Nanobody substitutions against an Ignavibacteriota sorting domain protein

The target was the secretion system C-terminal sorting domain-containing protein from Ignavibacteriota.

Target sequence: MEQNYPNPFNPTTKIRFSVPSQLRGSSLSSNVTLKVFDIYGNEIATLVDGELNSGEHSVVFDATGLPIGEYFYRLSSPTFSQTKSMGIIK

Starting nanobody, numbered sequentially along the chain: QVQLQESGGGLVQPGGSLRLSCAASGRLFEDPRMSWFRQAPGKEREFVATAASSGGRSFYADSVQGRFTVSRDNAKNTVYLQMNSLKPEDTAVYYCAIRQIDEDGEIYVYWGQGTQVTVSS

Predicted starting complex, target first:
Amino acid sequence: MEQNYPNPFNPTTKIRFSVPSQLRGSSLSSNVTLKVFDIYGNEIATLVDGELNSGEHSVVFDATGLPIGEYFYRLSSPTFSQTKSMGIIK
Amino acid sequence: QVQLQESGGGLVQPGGSLRLSCAASGRLFEDPRMSWFRQAPGKEREFVATAASSGGRSFYADSVQGRFTVSRDNAKNTVYLQMNSLKPEDTAVYYCAIRQIDEDGEIYVYWGQGTQVTVSS
């Protein structure tokens, strides 16, 4: 998963990430979540929740209405997890 | 376990300057995110500034943009807040925060005890 761009941002940013290929079975997809959290650990948004094909993906996050500050986004699947921080500005 | 020690608070006249420091010790992961927050009496804790790291550049709350400068000394694991052109509205307890993310993607957040800044004539 890449660092969001722009960072910090207002009000939109792009998050690019890869879903790895599985070597077992015939499945070319994985169940993936991409969630946003505040600094207190509260879940603010879910940007991705479902099966995605292996390969490159991107999503646009619109933070309109959220306070200025630091947030976290976490990409998760049954086989991997990665977390990065992002800054929301005015 | 991470421990944070803020210092540099005090009483200052409007238009004055202060420099806050926050030294971090304990189990630090690579490139922790270091930030400043503040809480005025009867208000919620609000974001002030985040120091640059590999994850992004420094950024500030609108209310302090152009007056405050955040910096860090990686060799000392210390974050600084240079506060210039202080206003009575800047009166608050200032907190240091460190956020770390481990190899498994787990988030660890640590807060300091706070240092009082009072801007009054």

All structures and binding outcomes here are computed predictions, and none has been measured.

The first design, T50->A/G105->L, was expected to hurt binding relative to the starting nanobody, which remained the reference. The substitutions shortened a CDR2 side chain and added bulk in CDR3. Neither nanobody could be placed reliably on the target, so there were no contacts to explain the loss.

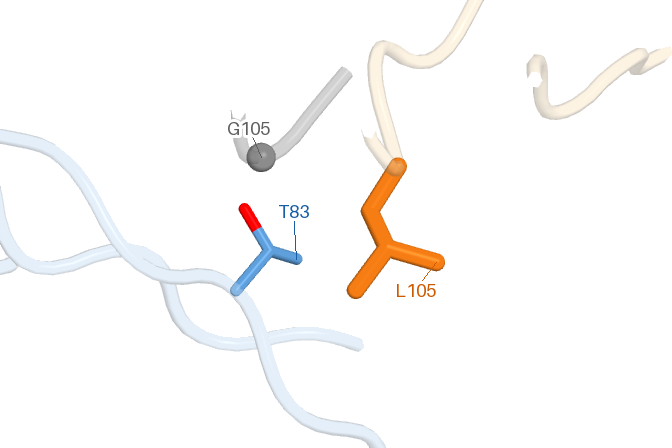
G105->L near target T83, with the old side chain in gray, the new one in orange and target residues in blue. Here and below, any dashes link polar atoms that lie close in one sampled model; the text goes by what most predictions agree on, which may be fewer bonds.

G55->N/R99->D was also expected to hurt, and was dropped. It put an amide into CDR2 and reversed a charge in CDR3, but with the binding mode still uncertain, neither change could be singled out.

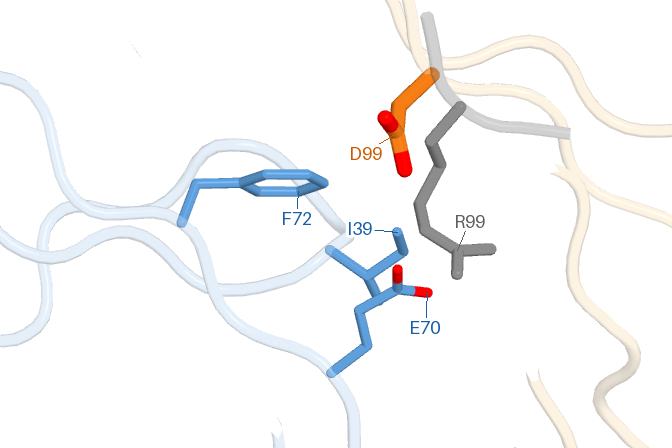
R99->D with target I39, E70 and F72.

With R33->K/E106->P, no real change in binding was expected. Position 33 in CDR1 stayed long and positively charged, CDR3 traded an acid for proline, and the placement remained unresolved. The reference stood.

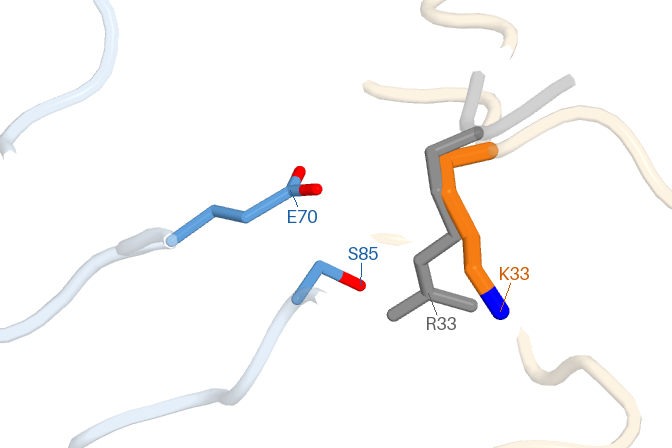
R33->K with target E70 and S85.

R33->I was expected to help, and became the reference. The nanobody now settled into a defined pose, with I33 grazing the target's E70, F72 and S85. Such light contact explains little directly, but a compact hydrophobic side chain may have fitted this strand surface more easily than a long, charged one.

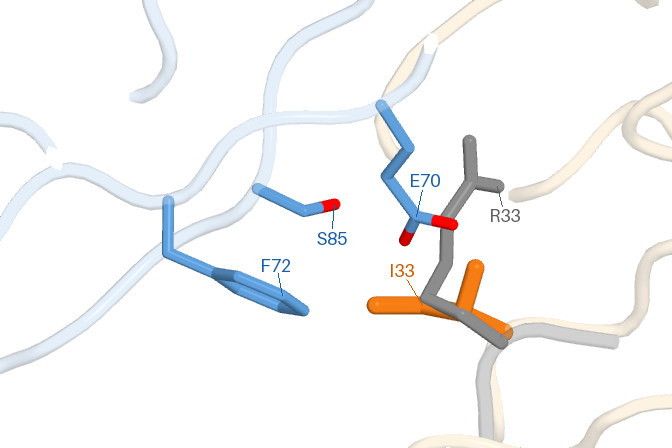
R33->I with target E70, F72 and S85.

R99->S was expected to hurt badly and was not kept. In the reference, R99 of CDR3 formed a salt bridge with target E70 and lay against target F72. Serine offers neither the charge nor much nonpolar surface, which probably explains why the defined pose disappeared.

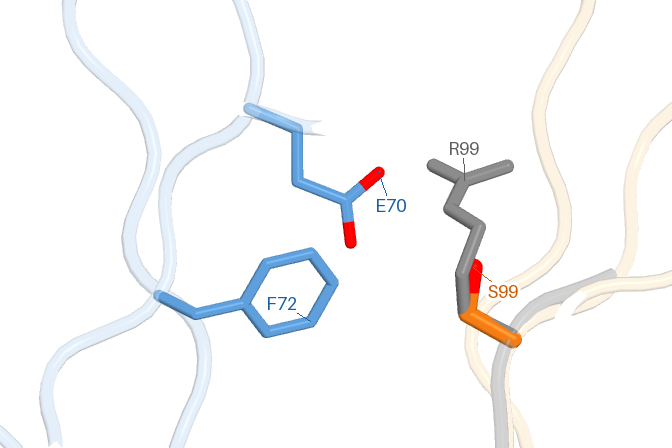
R99->S laid onto the earlier design's pose, with target E70 and F72.

The next design, R57->K/I107->Y, was expected to hurt greatly. R57 in CDR2 had rested on target P8, and I107 in CDR3 on target F72 and T83. The variant had no reliable placement and was discarded. Lysine is the more conservative change, so I suspected the bulky tyrosine, though the pair could not be separated.

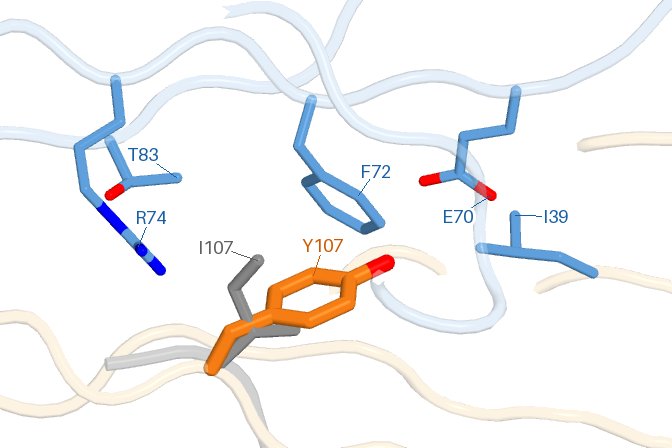
I107->Y laid onto the earlier design's pose, with target I39, E70, F72, R74 and T83.

G56->R/R99->T was expected to help, and both substitutions were carried forward. G56 in CDR2 had only brushed target N7, whereas R56 lay along N7 and P8 and formed a salt bridge with target E70. T99 gave up its predecessor's bridge to that glutamate but stayed against F72, so the pairing with E70 had effectively moved from CDR3 to CDR2. Binder I33 and T50 also closed onto E70, and V109 onto target I39, while hydrogen bonds from binder S35 to E70 and from the G55 backbone to N7 were lost. The replacement bridge may be why losing R99 was tolerated here.

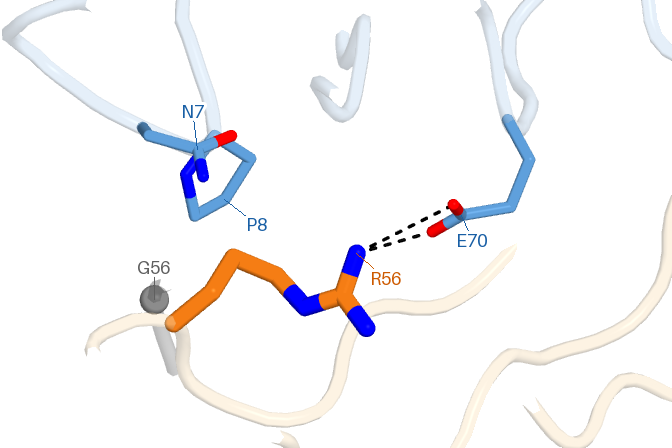
G56->R with target N7, P8 and E70.

R57->P, in turn, was expected to help and gave a new reference. Both arginine and proline sat against target P8, so the contacts alone did not account for the gain. Proline restricts the backbone, and it may have steadied CDR2 beside R56 while presenting a small nonpolar ring to the target's own proline.

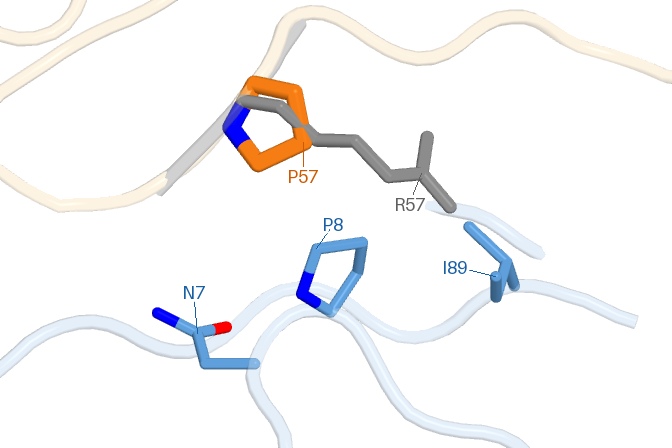
R57->P with target N7, P8 and I89.

R56->G was expected to hurt severely. Glycine lost the contact with target N7 and the salt bridge to E70, and found no lasting partner. The interface shifted as well: binder T50 lost its hydrogen bond to E70, F59 left target I68, and I101 left target K84. New contacts, including binder I33 against F72 and a salt bridge from binder E106 to target R74, did not compensate. This single reversion showed how much the model now depended on R56, which stayed.

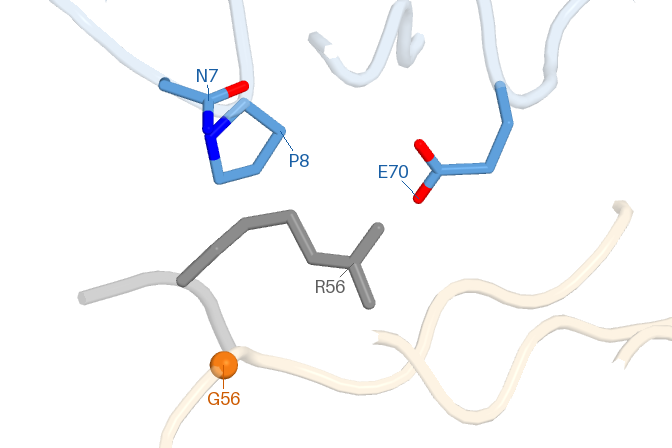
R56->G with target N7, P8 and E70.

For V109->D, the change was expected to hurt a great deal. The CDR3 valine had nestled against target I39, and with aspartate the pose became uncertain. A carboxylate beside isoleucine would probably shed water without gaining a polar partner. Valine was retained.

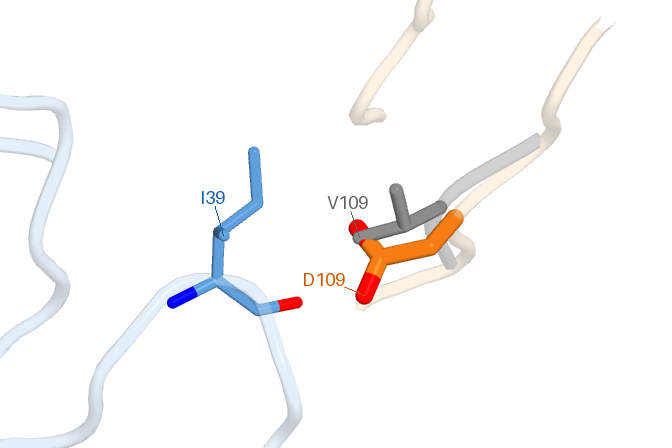
V109->D laid onto the earlier design's pose, with target I39.

I33->Y/F59->T was expected to hurt substantially and was set aside. I33 had leaned on target E70, while F59 in CDR2 covered a largely nonpolar patch made of target P8, I68, G69, G87 and I89. No dependable pose remained. Threonine seems too small to span that patch, but crowding by the new tyrosine could also have contributed.

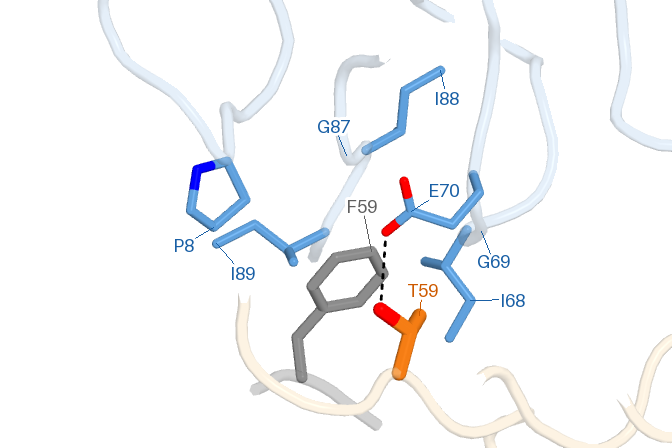
F59->T with target P8, I68, G69, E70, G87, I88 and I89.

I101->Q/D104->T, both in CDR3, was expected to hurt heavily. I101 had lain across target F72, T83 and K84, and glutamine replaced that packing with a hydrogen bond to the T83 backbone. Position 104 lost its faint touch on target S81. Although binder R56 gained contact with P8, the binder's G105 backbone lost its hydrogen bonds to target R74 and T83. The likelier cause was the loss of isoleucine, which may have held the loop against the strands. Neither substitution was kept.

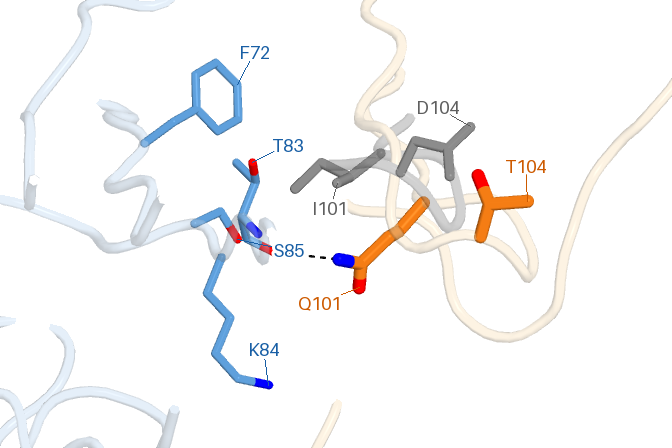
I101->Q/D104->T with target F72, T83, K84 and S85.

P57->L/I107->Y was expected to hurt markedly, leaving the reference in place. It altered the residue against target P8 and the one against target F72 and T83, and the nanobody could no longer be positioned with confidence. Both designs carrying Y107 had now fared poorly, consistent with too little room for the ring, but both had also changed position 57.

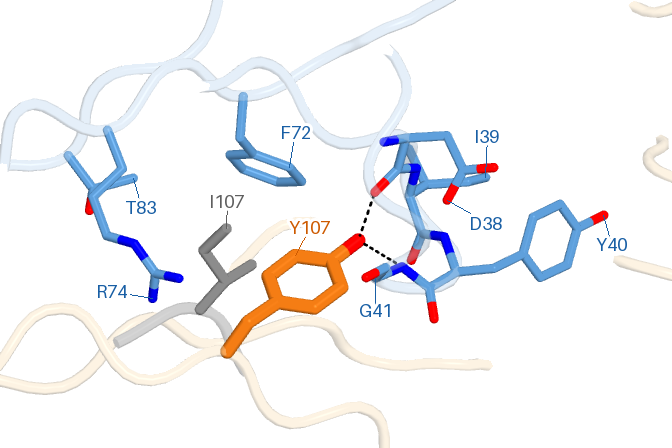
I107->Y with target D38, I39, Y40, G41, F72, R74 and T83.

On its own, F59->Q was expected to hurt sharply, and it was rejected. With the phenyl ring gone from target P8, I68, G69, G87 and I89, the defined pose was lost. Glycines leave a flat, exposed backbone surface that suits an aromatic face, and a flexible amide was presumably a poor cover for it and the flanking isoleucines.

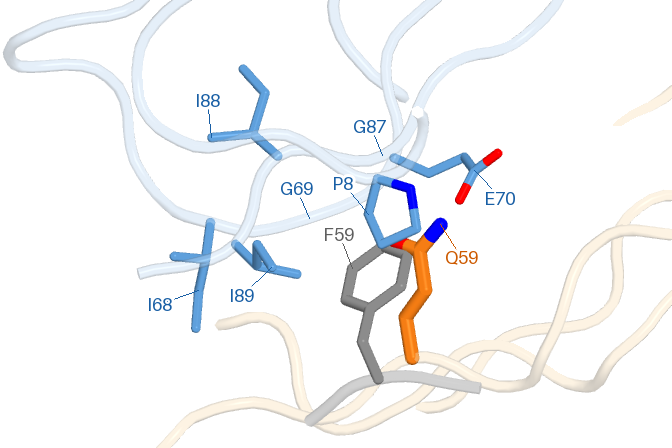
F59->Q with target P8, I68, G69, E70, G87, I88 and I89.

D104->G was expected to leave binding about the same. Either residue only skimmed target S81, and the loss of a framework contact between binder D62 and target K90 had little apparent cost. The aspartate side chain seemed to contribute little, though with no gain from removing it, the reference was unchanged.

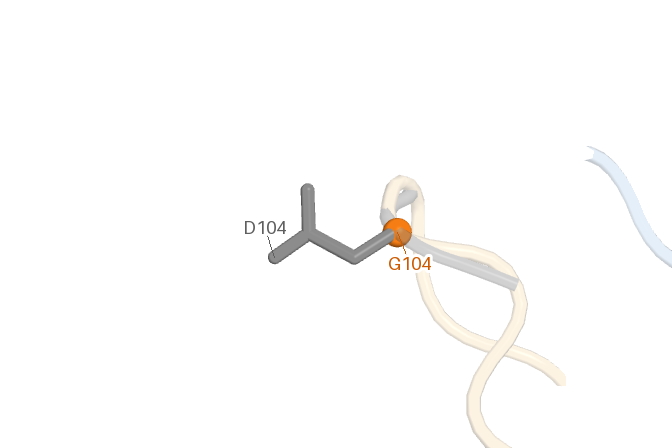
D104->G, with no target residue close enough to be drawn.

T99->K/D104->L was expected to hurt considerably and went no further. Lysine kept threonine's contact with target F72, reached I39 and made a salt bridge to E70, while L104 still only skimmed S81. However, binder I33 came away from E70 and framework W111 from target Y40. With R56 already serving E70, a second long cation may have crowded the site, although an effect of the leucine could not be excluded.

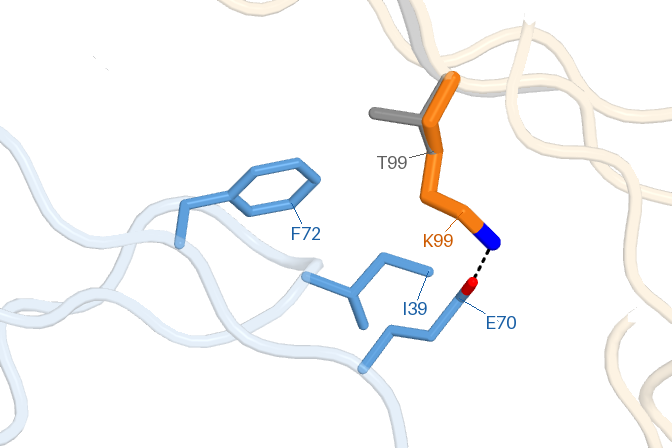
T99->K with target I39, E70 and F72.

G105->S was expected to hurt. Serine preserved the backbone hydrogen bonds to target R74 and T83, and added both packing and hydrogen bonds along the backbone of target S81, Q82 and T83. These richer contacts did not explain the outcome. The loop may favor a backbone geometry that comes most easily to glycine, which was retained.

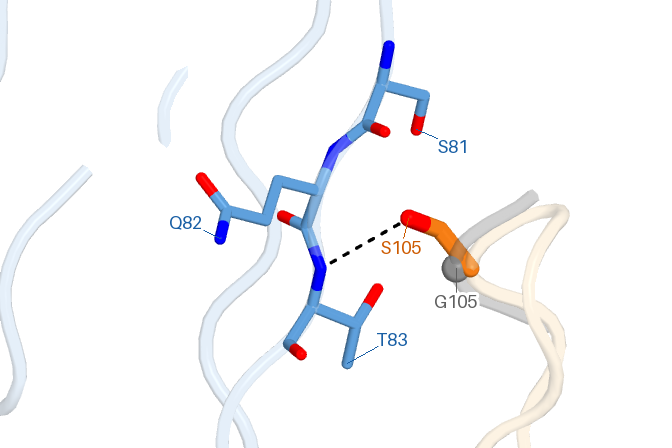
G105->S with target S81, Q82 and T83.

S53->N/G55->L was expected to help, and this CDR2 pair entered the reference. Neither original residue had held a steady contact with the target. N53 still had none, but L55 reached target Q3, and binder I33 gained packing against F72. Leucine extending the interface toward the target's N-terminus was the most direct explanation, though asparagine could have influenced the loop's shape.

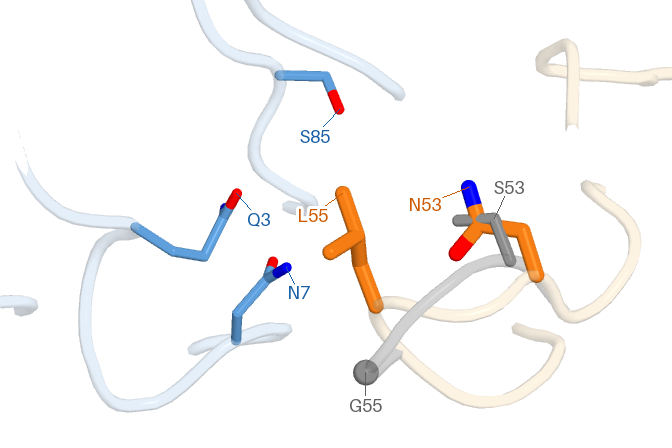
S53->N/G55->L with target Q3, N7 and S85.

With T99->V/D104->G, binding was expected to stay much as it was. Valine, similar to threonine in shape, kept the contact with target F72 and added I39, while G104 stayed at the fringe near S81. As D104->G had been neutral earlier, position 99 appeared to accept either small branched residue. The pair was not adopted.

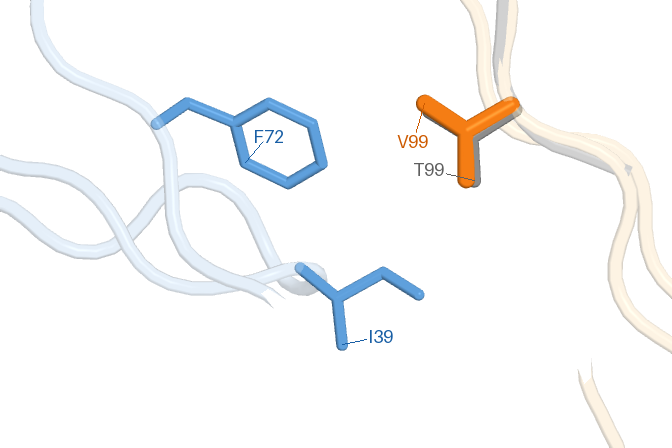
T99->V with target I39 and F72.

The best design overall carried R33->I/S53->N/G55->L/G56->R/R57->P/R99->T. It had a confidently modelled interface and was predicted to bind far better than the starting nanobody.

Final sequence: QVQLQESGGGLVQPGGSLRLSCAASGRLFEDPIMSWFRQAPGKEREFVATAANSLRPSFYADSVQGRFTVSRDNAKNTVYLQMNSLKPEDTAVYYCAITQIDEDGEIYVYWGQGTQVTVSS

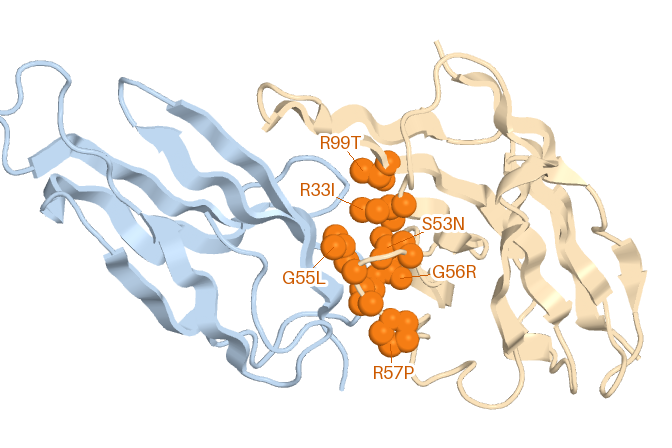
The whole final complex, with the target in pale blue, the binder in pale orange and side chains that differ from the start as orange spheres.

Against this target, the predictions favored a binder that pairs a positive charge with E70 and covers the surrounding surface with well-fitted nonpolar side chains. Binder R56 supplied the charge, supported by a hydrogen bond from T50. The clearest nonpolar preferences were an aromatic F59 over the target's P8, I68, G69, G87 and I89 patch, and V109 against target I39. Around target F72, the models favored compact branched residues: isoleucine at binder positions 33, 101 and 107, and threonine or valine at 99 once R56 was present. They also favored P57 beside target P8, probably L55 against Q3, and glycine at 105, whose backbone bonded to target R74 and T83. Framework F37, F47 and W111 lay against target I39, I68 and Y40, respectively, but were never varied, and position 104 could lose its side chain.

The predictions argued against leaving E70 without a cationic partner, putting polar or charged groups at binder positions 59 and 109, and giving position 105 a side chain. On the weaker evidence of paired substitutions, they also disfavored glutamine at 101, tyrosine at 33 or 107, and lysine at 99 alongside R56, even when the new residue brought a hydrogen bond or salt bridge of its own.